# Side-chain swaps in a minibinder against a Deinococcus DUF4326 protein

The target, a DUF4326 domain-containing protein from Deinococcus: MSNIKIVNVRHWKGEEGWSGIYCGRGRAPHGMEAAGLGNPLKVGQGYTQGEAAAAYLPHLRKRCRTDTHERRTVLALARRYHAGENLALACWCSPKPCHCEAIQADVVGFAGRM

The starting minibinder, 68 residues long: NEGAIEIIKENRSIVESILRKNGVSFDKAMQQADKYIDEVYENADSSMSMEDFLTRFAMTAIRKMKAQ

This is the structural model for those sequences.
Amino acid sequence: MSNIKIVNVRHWKGEEGWSGIYCGRGRAPHGMEAAGLGNPLKVGQGYTQGEAAAAYLPHLRKRCRTDTHERRTVLALARRYHAGENLALACWCSPKPCHCEAIQADVVGFAGRM
Amino acid sequence: NEGAIEIIKENRSIVESILRKNGVSFDKAMQQADKYIDEVYENADSSMSMEDFLTRFAMTAIRKMKAQ
């Protein structure tokens, strides 16, 4: 049975049997796969932490409607999850509201339709 | 904070460059790393990058060490 969870790079150094998927902006920490799914909505430019995370959901949903990097990445993760791979979505701010919540929801949603 | 400490060490040149411009020792900053990491994470957000984290850690260390 596959699993998916959100982890914070603050504490997570890798876990046997888990693929670390870095969902923050820029370069991934060592041992993690960069997803290119960083939240472009910056806190302090009219967004609070919760607002930036919440705004990512419609952003990601829109990107997934056409042939974008985001769609291709989410679908690839969904196929891996469906096939039994354990995915740790890594960010800088969990357990605070985090854009990885939107990613997790879309990955699980797409995997459920496979 | 073990993951964050490893990230800082893996990117020492970036962090140390910032610290040196402000007269702060990397080794001294790392002695208090947990404290400075905790403070960075009080304001962590979903838009952070690796570079943001490293910069905020270094600036926190500078601020705290110069306040003494």

The site combined the target's nonpolar V9, P29 and W92 with its basic R10, K13, R25, R27 and K96. The binder met it with three helices and the loop joining helices 2 and 3. All structures and binding effects described here were computed, not measured. Each step began from the parent, the best design up to that point.

## The helices

Step 1 made A4->I in helix 1, and affinity was estimated to be close to the parent's. Isoleucine reached target W92, but binder I7 lost touch with target V9 and W92, and helix 1 gave up its backbone hydrogen bonds to target R10. The added bulk apparently just redistributed contacts, and was not kept.

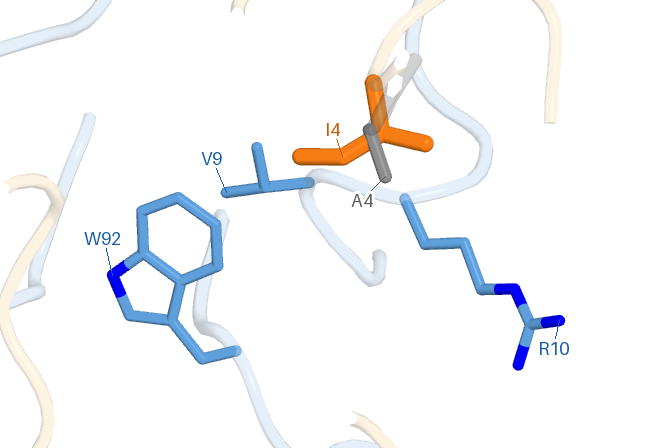
A4->I near target V9, R10 and W92, with the old side chain gray, the new one orange and target residues blue. Dashes in these pictures mark polar contacts in a single prediction; the text counts only contacts that most of the models share.

Step 2 made D52->W in helix 3, and predicted affinity stayed about the same. Aspartate had only grazed target R25, and tryptophan found no lasting partner, suggesting a peripheral position. The parent remained.

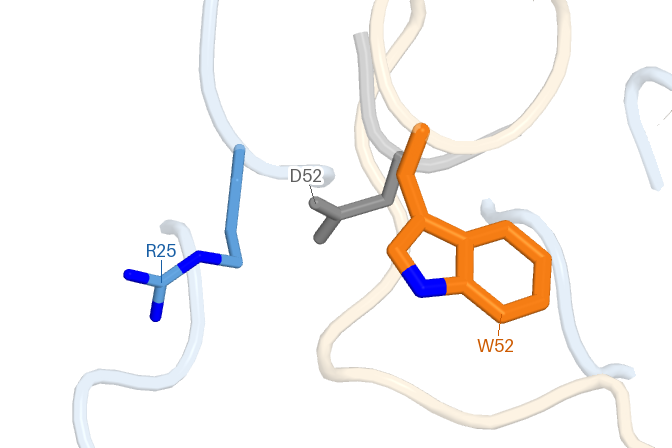
D52->W near target R25.

Carrying E6->R + N11->R in helix 1, the step 3 design was predicted to bind more weakly than the parent. Binder E6 had formed a salt bridge with target K13, and N11 a hydrogen bond with target R27. The variant could not be placed reliably and was dropped. Repulsion between like charges is a plausible cause.

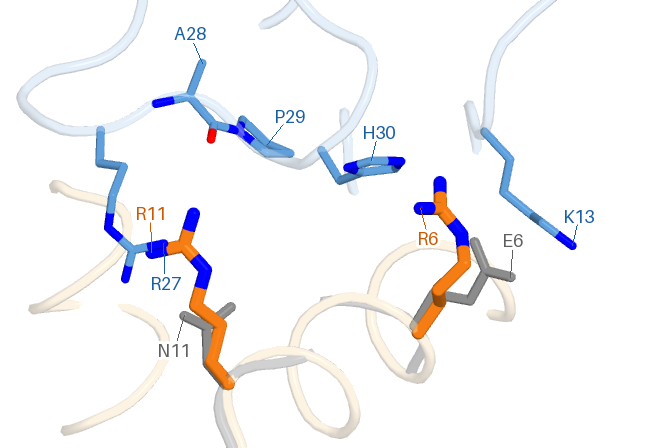
E6->R + N11->R overlaid on the parent's pose, near target K13, R27 and H30.

## The loop and the surface around target R10

For step 4, D45->E in the loop, estimated affinity was near the parent's. Both acidic side chains rested against target V43, so the extra methylene seemed to add nothing, and aspartate stayed.

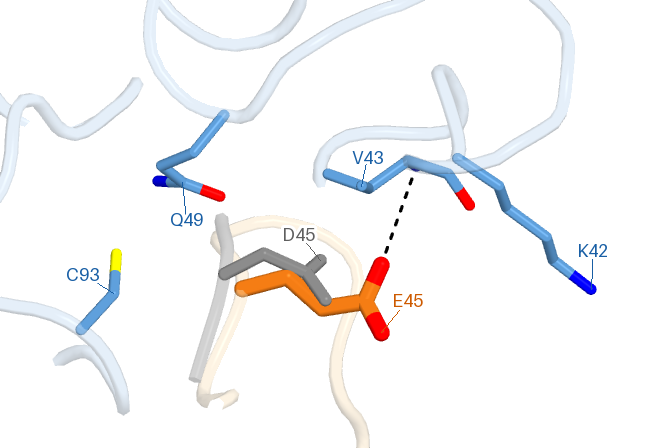
D45->E near target K42, V43 and Q49.

Step 5, D38->S in helix 2, left predicted affinity essentially unchanged. A salt bridge with target R10 became a hydrogen bond, suggesting that a neutral polar partner could suffice here. The swap was not adopted.

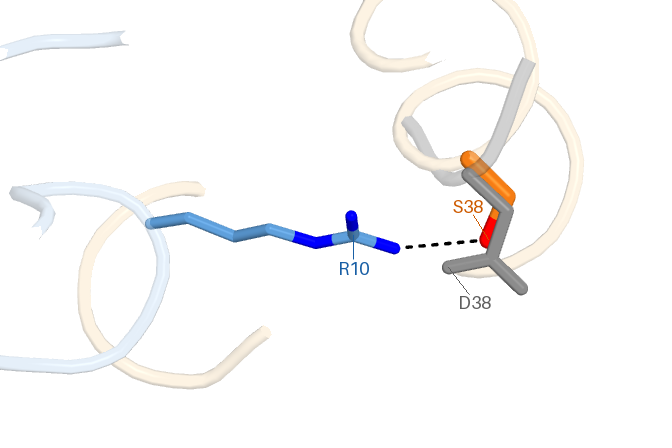
D38->S beside target R10.

With N1->Y + Y41->E, the step 6 design was expected to bind more weakly, and was discarded. At the binder's N terminus, tyrosine lost asparagine's hydrogen bonds to target R10 and H11. In helix 2, glutamate gained a salt bridge with target R10 and a hydrogen bond to H11, but gave up target W92 and K96. The new polar bonds may not have repaid the loss of an aromatic ring, though either swap could be responsible.

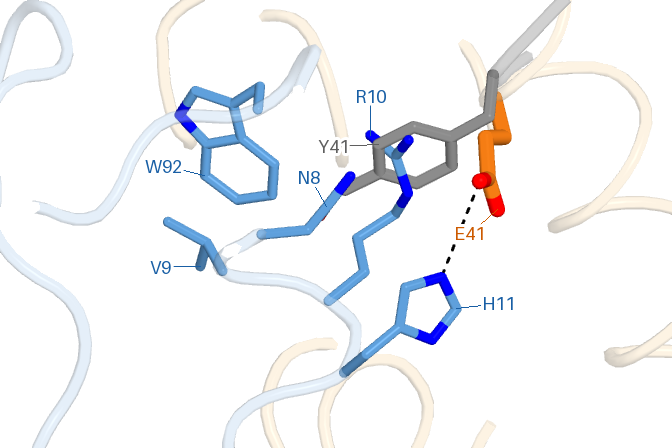
Y41->E near target R10, H11 and W92.

Step 7 combined I7->A + A44->L, and affinity was estimated to be lower than the parent's. In helix 1, I7 had touched target V9, P29 and W92, while A44 in the loop had sat against target C93. No dependable complex emerged, and the parent stood. Alanine may have left a gap, or leucine may have crowded the loop.

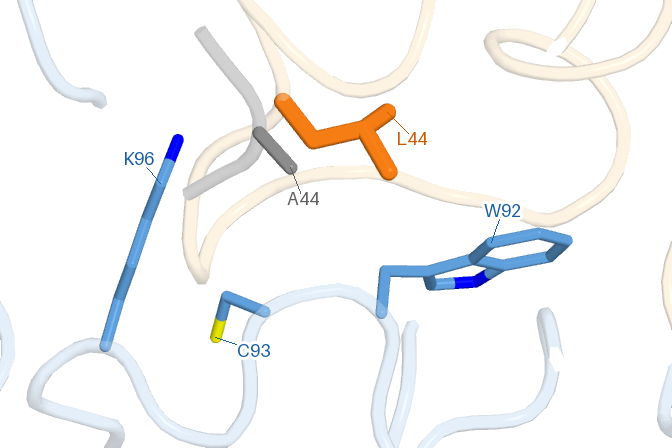
A44->L near target W92, C93 and K96.

Step 8 made E2->D + G3->V at the start of helix 1, and predicted affinity held roughly level. Valine lay against target R10, H11 and K13, while aspartate scarcely reached K13. Lost backbone bonds to target R10 and reduced packing by binder I7 may have offset the gain. The pair was not kept.

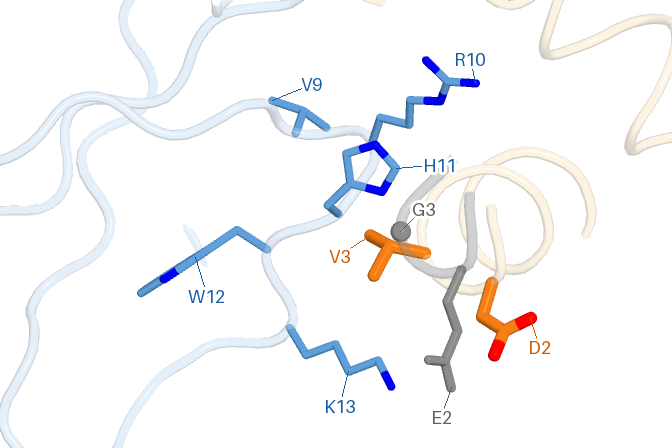
E2->D + G3->V near target R10, H11 and K13.

Carrying S46->D in the loop, the step 9 design was modelled as binding much like the parent, which remained. Aspartate kept a hydrogen bond to target N39, bonded to H99 and touched C98, but binder M48 lost its backbone bond to target R25. A richer local network evidently need not improve the whole interface.

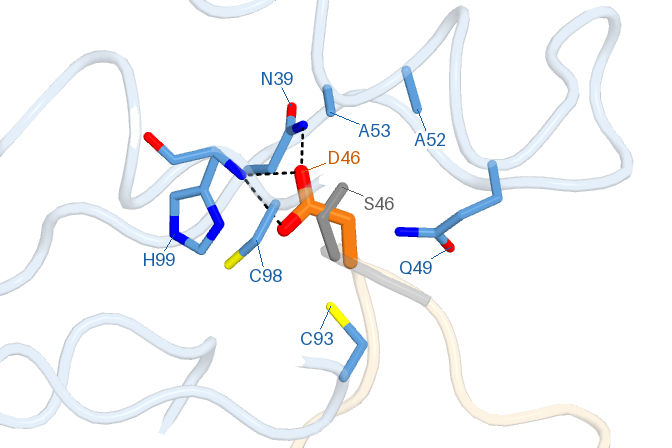
S46->D near target N39, C98 and H99.

## The surface around target R27 and W92

For step 10, N11->E + D45->V, affinity was estimated to be far below the parent's. Binder N11 in helix 1 had bonded to target R27, and D45 in the loop had touched target V43. Glutamate might seem suited to arginine, and valine to valine, but the variant had no trustworthy placement, so contacts could not explain the loss. Both swaps were dropped.

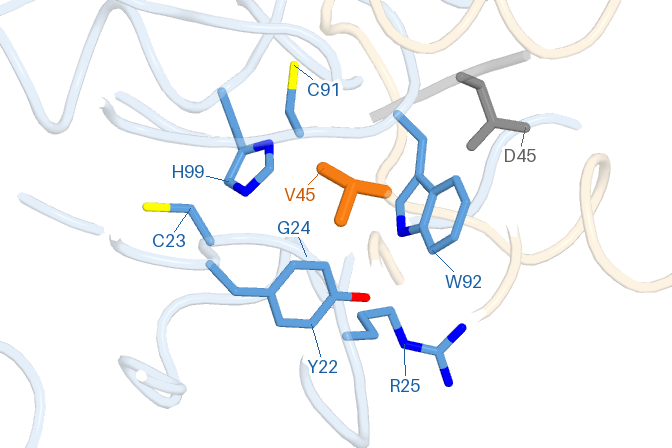
D45->V overlaid on the parent's pose, near target Y22, R25 and W92.

Step 11 made M48->Y + M50->V where the loop enters helix 3, and predicted affinity hardly moved. Tyrosine maintained contact with target W92, whereas the shorter valine lost it and lay against target R27 and P29. Binder E51 gained a salt bridge with target R27, but binder I7 lost W92. These changes seemed to cancel, and the parent stayed.

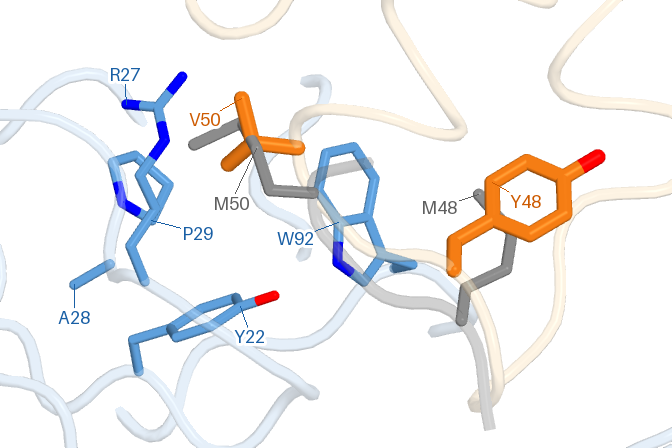
M48->Y + M50->V near target R27, P29 and W92.

With G3->P + Y41->F, the step 12 design was predicted to bind far more strongly, and became the parent. Proline lay along target R10, H11, W12 and K13, although helix 1 lost its backbone bonds to R10. Phenylalanine retained target R10 and W92, added N8 and lost the backbone bond to K96. Proline is well suited to a helix's first turn and may have stiffened it, while removing tyrosine's hydroxyl may have eased burial of the ring. Their contributions were not separated.

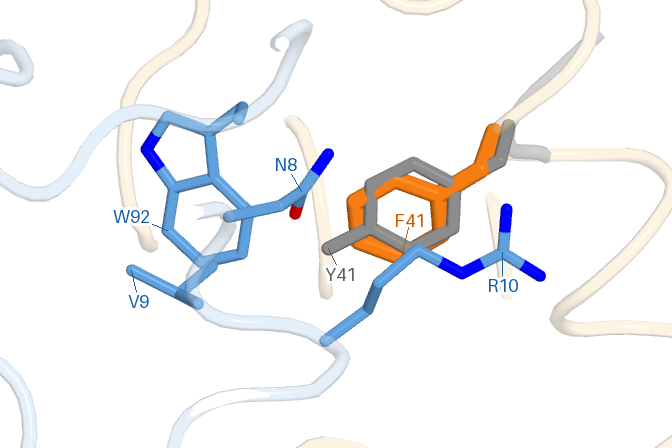
Y41->F near target N8, R10 and W92.

Step 13 made S49->I in the loop, and affinity was estimated to be higher than the new parent's. Both residues touched target R25, but isoleucine plausibly suited the nonpolar stem of that arginine better. The loop's contacts also shifted: binder S46 gained a hydrogen bond to target Q49 while leaving N39 and H99, and binder A44 left target C93. The swap was carried forward.

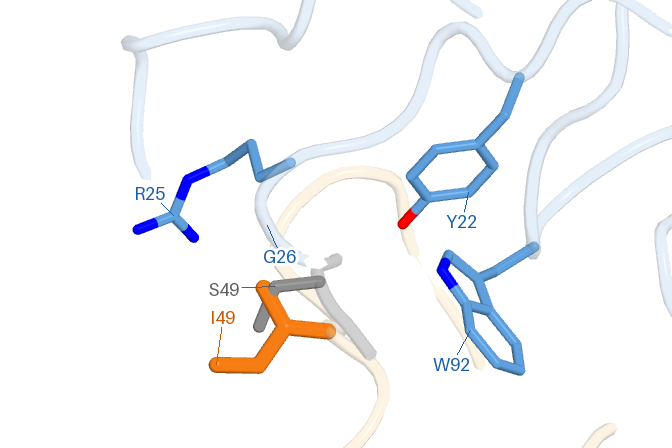
S49->I near target Y22, R25 and G26.

## The end of helix 2

In step 14, F41->Q, predicted affinity fell sharply. Glutamine hydrogen-bonded to target N8 and still touched R10, but lost W92. This single swap suggested that a polar bond could not replace a ring beside the target's tryptophan, consistent with step 6. Phenylalanine stayed.

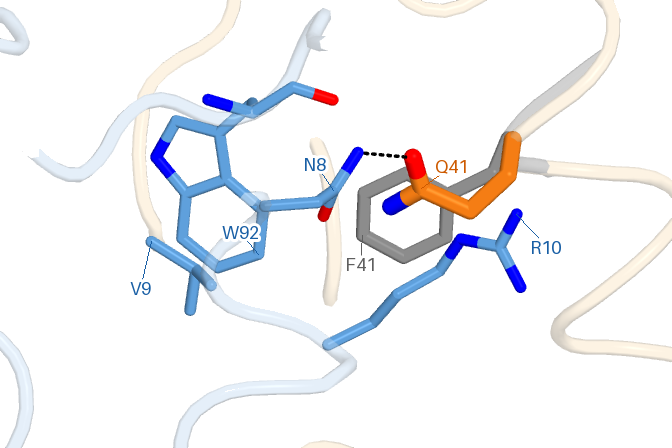
F41->Q near target N8, R10 and W92.

Carrying E42->S, the step 15 design was expected to bind about as well as the parent. The hydrogen bond to target K96 came from the binder's backbone and survived, which probably explains why the side chain mattered little. The swap was not retained.

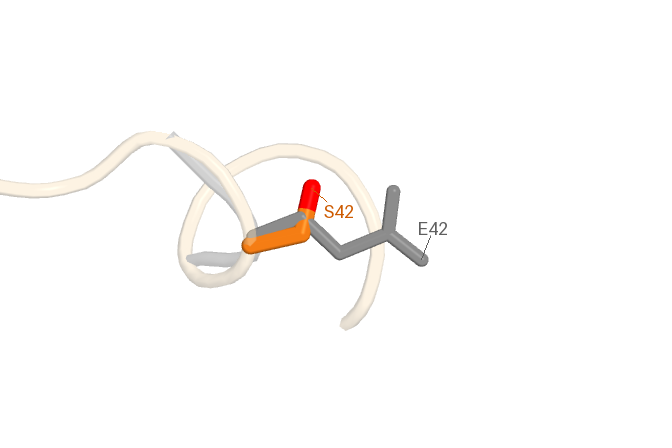
The binder's E42->S swap in close-up.

For step 16, N43->Q, estimated affinity was similar to the parent's. Either amide only brushed target K96, so extra length apparently offered nothing, and asparagine stayed.

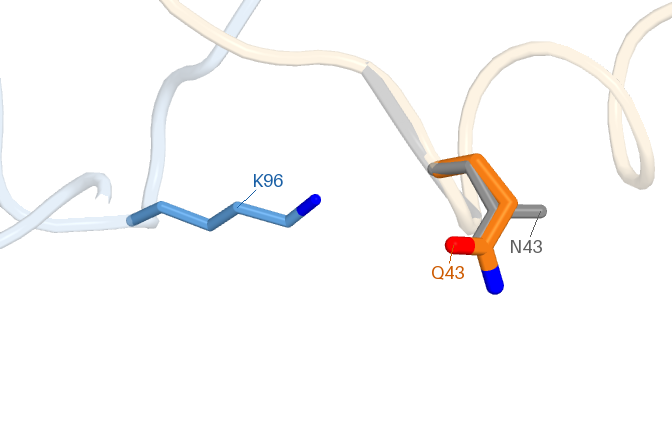
N43->Q beside target K96.

## The loop, helix 3 and the N terminus

Step 17 made S46->N + F53->D, and predicted affinity dropped steeply. Binder S46 in the loop had bonded to target Q49, and F53 in helix 3 had rested against target W92. The variant's binding position was uncertain, and it was discarded. Replacing a ring with a charge could have disrupted the interface or the binder's own core, though the loop swap may have contributed.

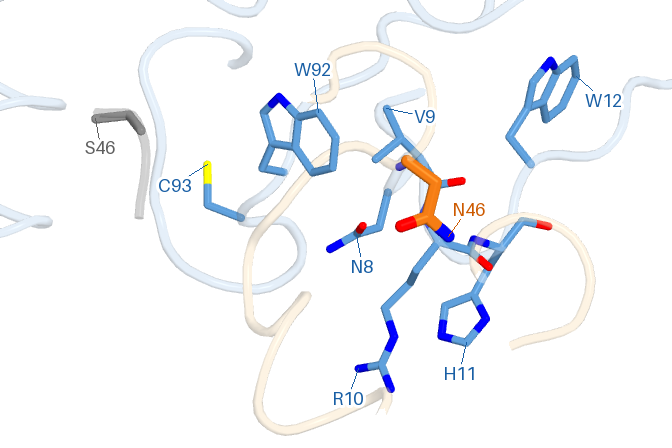
S46->N overlaid on the parent's pose, near target N8, R10 and W92.

With E2->D alone, the step 18 design was predicted to bind more strongly, and became the parent. Either acid, just ahead of helix 1, only skimmed target R10. Binder F41 gained contact with target V9, while binder N1 lost its hydrogen bond to target R10 and A4 its packing there. These shifts did not clearly explain the gain, which had not appeared when the swap accompanied G3->V in step 8.

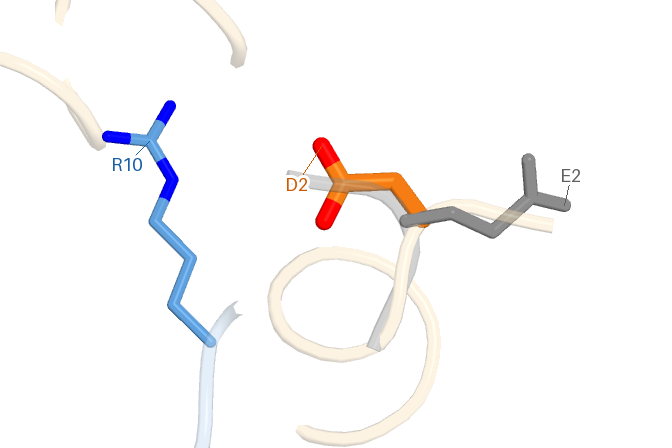
E2->D beside target R10.

## The whole interface

The best design carried E2->D + G3->P + Y41->F + S49->I and was predicted to bind far more strongly than the starting design.

Its sequence: NDPAIEIIKENRSIVESILRKNGVSFDKAMQQADKYIDEVFENADSSMIMEDFLTRFAMTAIRKMKAQ

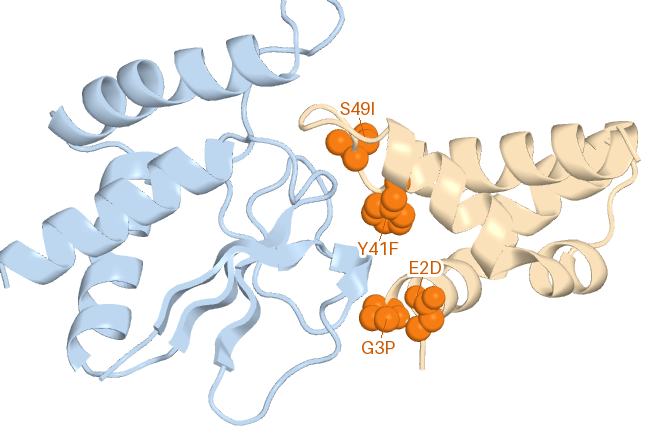
The final complex, with the target pale blue, the binder pale orange and the swapped side chains as orange spheres.

The predictions favored a nonpolar cluster around target W92, formed by binder F41, M48, M50 and F53, with the clearest evidence for an aromatic ring at 41. They also favored proline at binder position 3 against target R10 to K13, introduced together with F41, and isoleucine at 49 against target R25. Aspartate at 2 helped in that background. The best design retained nonpolar I7 against target P29, a neutral amide at 11 for target R27, and a small residue at 44.

Swaps at binder positions 4, 38, 42, 43 and 52 made little predicted difference. The clearest thing to avoid was a polar, nonaromatic side chain at 41. On the less certain evidence of paired swaps, the predictions also disfavored arginine at 6, either charge at 11, a charge at 53, a smaller residue at 7 and a bulkier one at 44.